Biochemist: The target is an AMIN domain-containing protein from Myxococcus: MEPSRQGGASSDVTVSSRRKTLTLVGFQPQASASRVFVRTNEPVSYSVSEQGRVVVLELENTRVDSSNNTLPLDTSFFASPVLRVDPSASGRDVRITIQLRQATPFQARQEGNVISLDFQRTGR

The starting binder is a nanobody, numbered sequentially: QVQLVETGGGLVQAGGSLRLSCVASGGTSSIKVTGWFRQAPGKERDFVAGIILSSGKTYYQDSVKGRFTISRDNAKNTVYLQMNSLKPEDTAVYYCKAGLGLQEYYPQVNSVWGRGTLVTVSS

Modelled complex:
Amino acid sequence: MEPSRQGGASSDVTVSSRRKTLTLVGFQPQASASRVFVRTNEPVSYSVSEQGRVVVLELENTRVDSSNNTLPLDTSFFASPVLRVDPSASGRDVRITIQLRQATPFQARQEGNVISLDFQRTGR
Amino acid sequence: QVQLVETGGGLVQAGGSLRLSCVASGGTSSIKVTGWFRQAPGKERDFVAGIILSSGKTYYQDSVKGRFTISRDNAKNTVYLQMNSLKPEDTAVYYCKAGLGLQEYYPQVNSVWGRGTLVTVSS
Repeated sequence: MEPSRQGGASSDVTVSSRRKTLTLVGFQPQASASRVFVRTNEPVSYSVSEQGRVVVLELENTRVDSSNNTLPLDTSFFASPVLRVDPSASGRDVRITIQLRQATPFQARQEGNVISLDFQRTGR
Repeated sequence: QVQLVETGGGLVQAGGSLRLSCVASGGTSSIKVTGWFRQAPGKERDFVAGIILSSGKTYYQDSVKGRFTISRDNAKNTVYLQMNSLKPEDTAVYYCKAGLGLQEYYPQVNSVWGRGTLVTVSS
């Protein structure tokens, strides 16, 4: 459980000063949750913010390596609160905009080069 | 260009049944997933059921589980929604939507909507 607001990078993850590269944006519907995940070539510092039905994941000092990693994902075909995942370059950062059907609790975590946001199953 | 046409809507009494059909044409090999959505008066369009065309795996909104069944006939490029035990709250315009190119990391997923078919459930 935790935060619906910015939670910076995990204290267990060492983040270099090098410019990082977003290598994958993905979505996995699961039995009790919906996972939005990103992979980078090295661990990155990140922040998560939430306003209404929108969750924004910011990846610091990170660029998009290919145009495929800026393509939006339409995730609305599942019993899932996540409707759309929209990666974009934002200055020297990458912004991942996640549109929800309704405000939904989620847990953000980082394991090495992967950051995942697990959204609770869609209810009313 | 993928085009979707819904049929099967109408007026039905509570407790009744209807079967909706969504027929796809144009570029249909690119369709990977199809879903039914509905929009009740004054409300946003909402997910009802979805099916992955290759595997047949299905997903349902909780409020319709056990009453509605989504199915496909890939040879006819058709997806169905069998709606049983209908309630007045199921009254809505039902839309078919097709999703293109879903993969593990989900590169651009273009999607197309049908025109909708009205379902009215009287009490």

Where do they meet?

Structural biologist: All structures and binding effects here are computed, not measured. The site centers on the target's L71–A79 loop. Binder V33, F37 and F47 pack on target F77, and binder Y59 on F78. Binder K97 and S111 engage target D74, while framework E44 and D46 form salt bridges with target R53 and R101.

Biochemist: Is the CDR3 variant Y106→V, P107→T, Q108→V worth synthesizing for tighter binding?

Structural biologist: Likely so; predicted binding improves, making it the parent. Residue 106 moves from target G26 and F27 to P29 and F78, and T107 packs on L73. V108 leaves L71 to binder V109, lying against target D74 and F77 and hydrogen-bonding to D74, backbone to backbone. Compact side chains may fit more closely, though no single mutation can be credited.

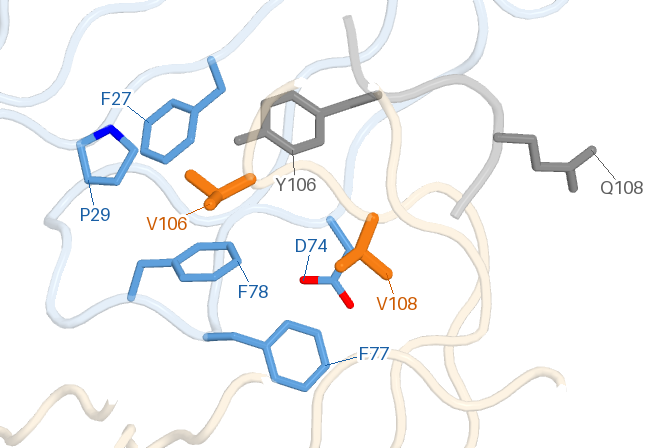
Y106→V and Q108→V near target P29, D74, F77 and F78, with old side chains gray, new ones orange and target residues blue. Dashes in these pictures mark polar contacts in a single prediction; a bond that most other predictions lack is treated as absent in the text.

Biochemist: Does the binder attach better after V33→I in CDR1?

Structural biologist: No, about as before in the model, so V33 stays. Isoleucine keeps target F77 and also reaches F78, without evident benefit.

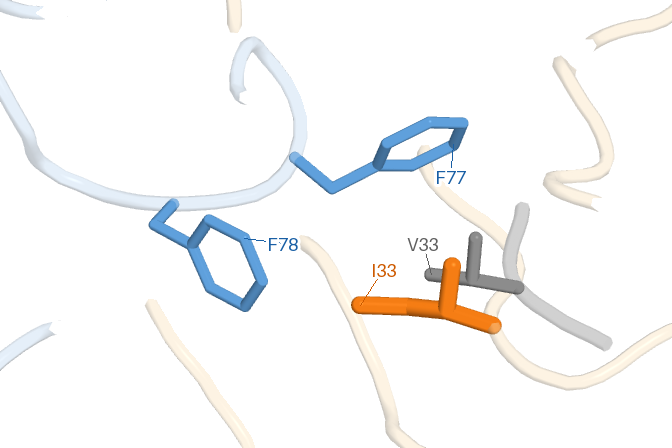
V33→I beside target F77 and F78.

Biochemist: Would you keep or drop A98→V, G99→S, V108→D in CDR3?

Structural biologist: Drop it; predicted binding suffers badly. V98 still only grazes target F77, and S99 packs against it. D108 loses the backbone bond and F77 contact, while binder V106 and V109 lose target F78 and L71. Repulsion between D108 and target D74 is one plausible cause.

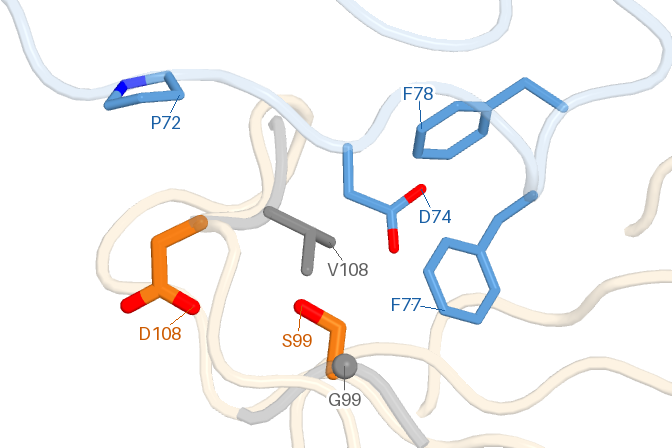
V108→D and G99→S near target P72, D74, F77 and F78.

Biochemist: Does Y105→R in CDR3 make a better binder?

Structural biologist: No, it's predicted to be no different, and the parent stands. Tyrosine rests on the target's F37, whereas arginine just brushes N68 and N69. That aromatic contact seems dispensable.

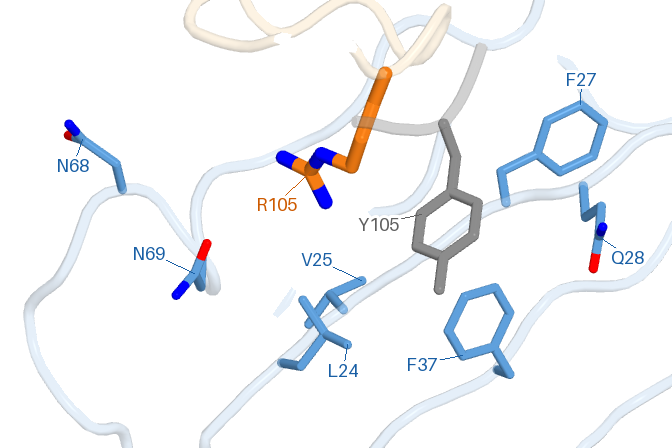
Y105→R amid target F27, F37, N68 and N69.

Biochemist: Is G99→D deleterious?

Structural biologist: Yes, severely, by prediction. Glycine hardly meets target F77; aspartate presses on it and brings negative charge near target D74. Binder V108 loses its backbone bond and F77 contact, and V109 loses L71, suggesting that repulsion or crowding displaces CDR3.

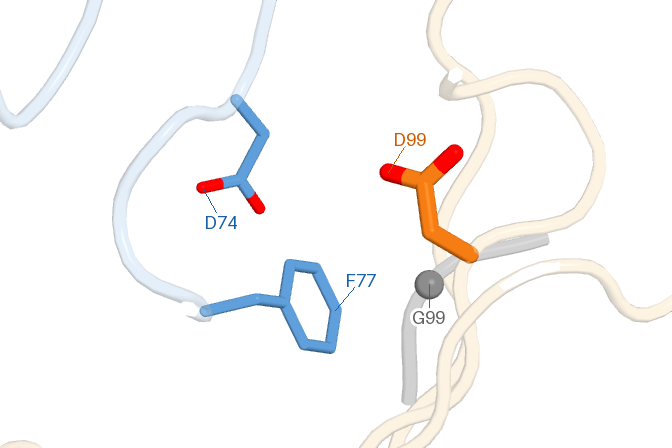
G99→D beside target D74 and F77.

Biochemist: Do Y59→L in CDR2, Y105→H and T107→I make a better or worse binder?

Structural biologist: A much worse one, as modelled. In the parent these positions touch target F78, F37 and L73, respectively. The variant can't be placed reliably, so its contacts offer no explanation.

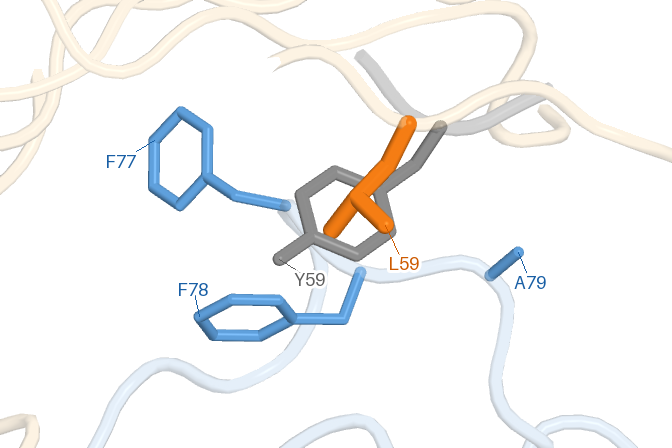
Y59→L near target F77, F78 and A79.

Biochemist: Is G35→D in CDR1, with Y59→A and V106→A, worth making?

Structural biologist: No, it probably binds far worse, and its modelled position is uncertain. The alanines trim two side chains that cover target F78, and aspartate puts charge where glycine skims F77. Either could disfavor a hydrophobic interface.

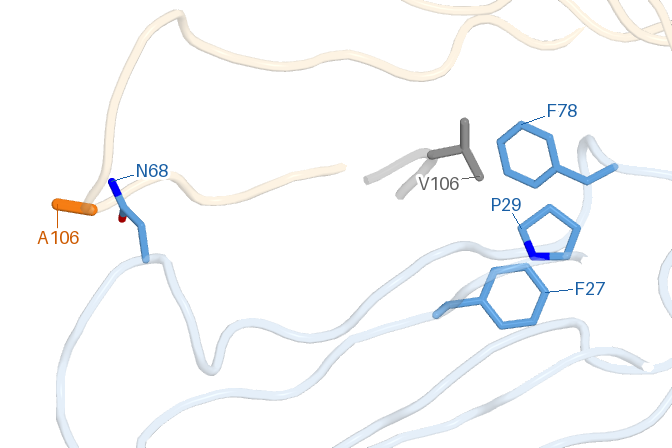
V106→A, overlaid on the parent's pose, near target F27, P29 and F78.

Biochemist: Does attachment improve with V33→F?

Structural biologist: No, it's predicted to attach much less well. Like isoleucine, phenylalanine touches target F77 and F78, but binder V106 loses F78 and the E44 salt bridge to target R53 disappears. The ring may be bulky enough to shift the binder.

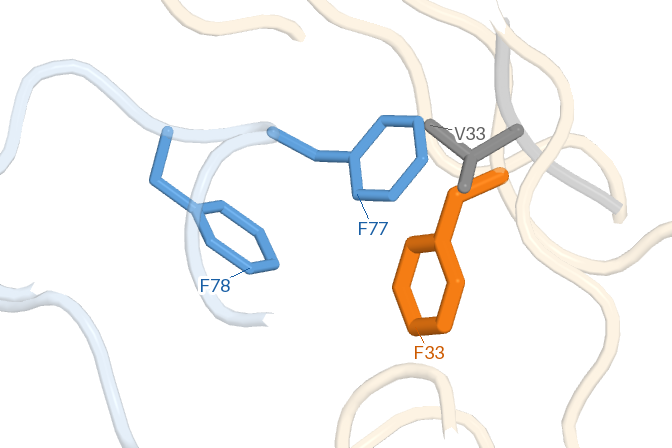
V33→F against target F77 and F78.

Biochemist: Keep or drop V109→L in CDR3?

Structural biologist: Either way; predicted binding doesn't shift, so the parent keeps valine. Both aliphatic side chains pack on target L71, and a new contact between binder D62 and target R124 brings no apparent gain.

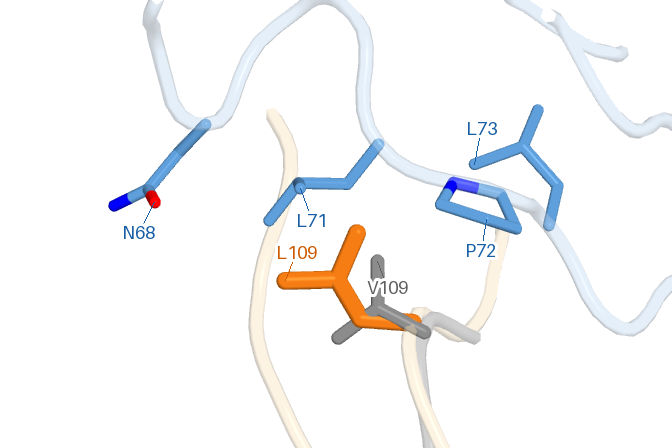
V109→L near target L71, P72 and L73.

Biochemist: Do Y59→F, K97→R and V106→I improve the binder?

Structural biologist: No, they make it far worse in the prediction. F59 keeps target F78 and adds P29, while R97 retains lysine's salt bridge to D74, hydrogen bond to S76 and packing on F77. But I106 leaves P29 and F78, and binder S111 and E44 lose their bonds to target D74 and R53. Even conservative mutations may together upset the fit.

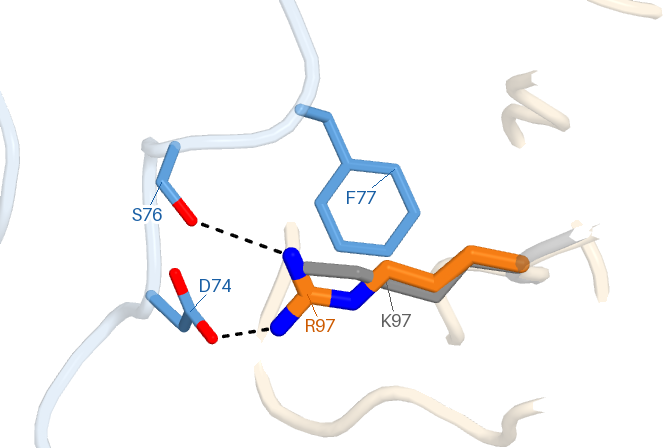
K97→R beside target D74, S76 and F77.

Biochemist: Are Y59→R, K97→S and V106→E deleterious?

Structural biologist: Yes, strongly so in the model, with no dependable placement on the target. Serine cannot replace lysine's salt bridge to target D74, and both other mutations introduce charge beside hydrophobic F78. Any of these could contribute.

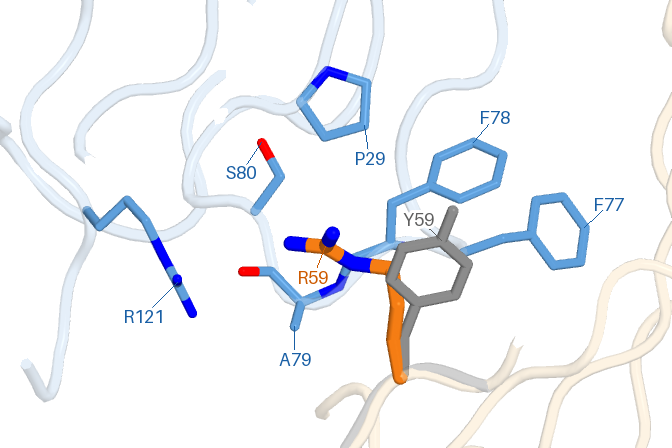
Y59→R, overlaid on the parent's pose, near target P29, F78 and R121.

Biochemist: Better or worse with G35→S alone?

Structural biologist: Much worse, by prediction. Where glycine scarcely reaches target F77, serine packs on it and hydrogen-bonds to its backbone, and other contacts appear too. These gains don't explain the result; perhaps F77 needs the room glycine leaves.

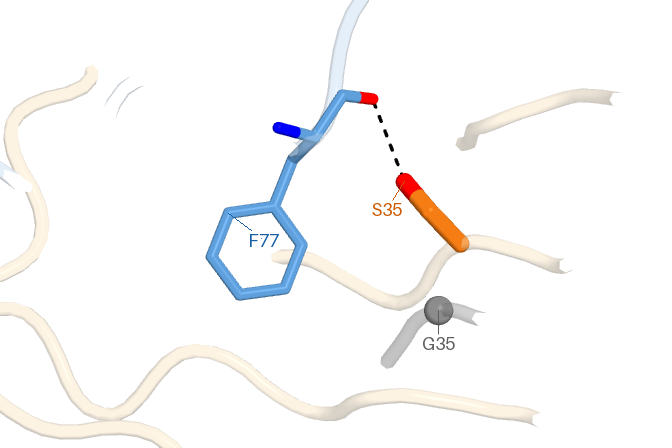
G35→S beside target F77.

Biochemist: Is V108→P worth synthesizing?

Structural biologist: Likely yes; predicted binding improves, and this becomes the parent. Proline keeps valine's packing on target D74 and F77 and adds F78. The backbone bond to D74 survives, presumably through proline's carbonyl. Binder I52 gains F78 as F47 and V106 lose it, and Y105 hydrogen-bonds to target N69. The ring may hold CDR3 in a suitable shape.

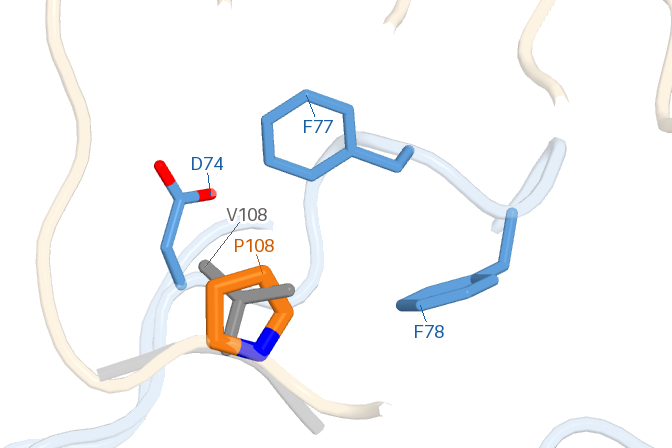
V108→P against target D74, F77 and F78.

Biochemist: Does it attach better after A98→G?

Structural biologist: No, about the same is predicted, so alanine stays. Both residues sit at the fringe of target F77, so the methyl probably contributes little.

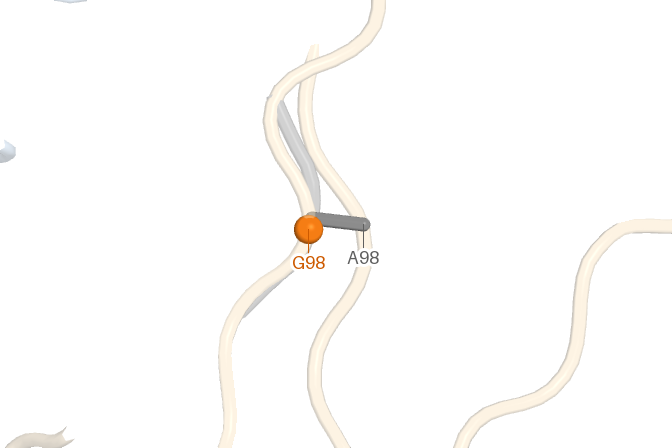
A98→G, with no target residue close enough to draw.

Biochemist: Keep or drop V33→Q and T34→F in CDR1, with L102→K in CDR3?

Structural biologist: Drop it; predicted binding falls sharply. Q33 still meets target F77 and residue 34 remains marginal, but K102 largely gives up leucine's packing on N68. Binder F37, Y105 and T107 lose target F77, N69 and F27, respectively. A polar residue beside F77 may be unwelcome, but the mutations can't be separated.

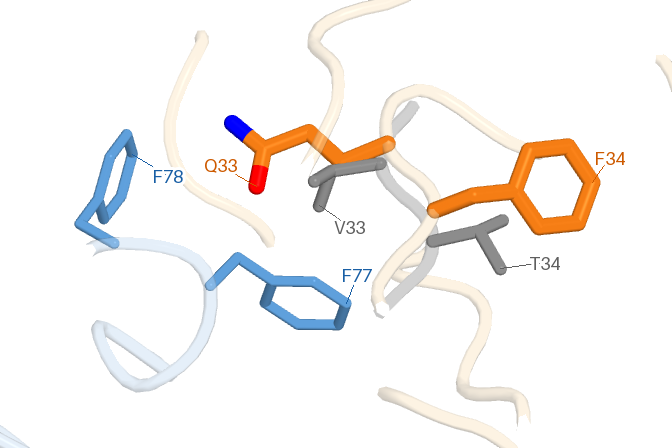
V33→Q and T34→F near target F77 and F78.

Biochemist: Which design is best overall?

Structural biologist: The one carrying Y106→V, P107→T and Q108→P. Its interface is confidently modelled, and predicted binding is far better than at the start: QVQLVETGGGLVQAGGSLRLSCVASGGTSSIKVTGWFRQAPGKERDFVAGIILSSGKTYYQDSVKGRFTISRDNAKNTVYLQMNSLKPEDTAVYYCKAGLGLQEYVTPVNSVWGRGTLVTVSS

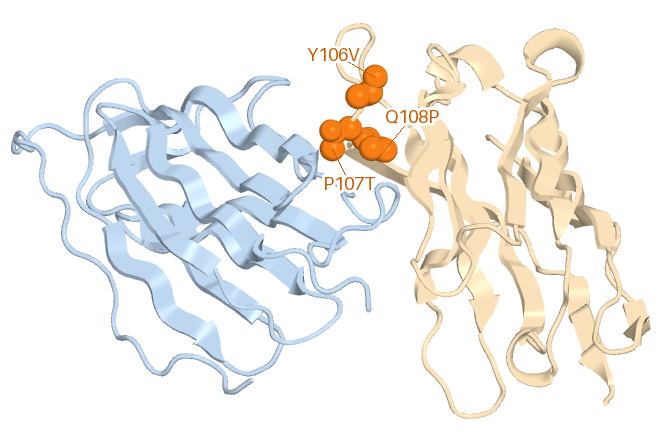
The final complex, with the target pale blue, the binder pale orange and side chains that differ from the start as orange spheres.

Biochemist: What does this target want from a binder?

Structural biologist: The predictions favor close hydrophobic packing around target F77 and F78, from binder V33, F37, F47, I52, Y59 and P108. Target D74 is held by positive K97, the S111 hydroxyl and the backbone of residue 108, where proline does best among the residues tried. Compact V106 and T107 belong to the favored CDR3, and acidic E44 and D46 pair with target arginines.

Positions 33 and 109 accept modest aliphatic side chains, 98 takes alanine or glycine, and 105 tolerates arginine. The predictions favor keeping glycine at 35 and 99, and avoiding an aromatic ring at 33 or negative charge near target D74.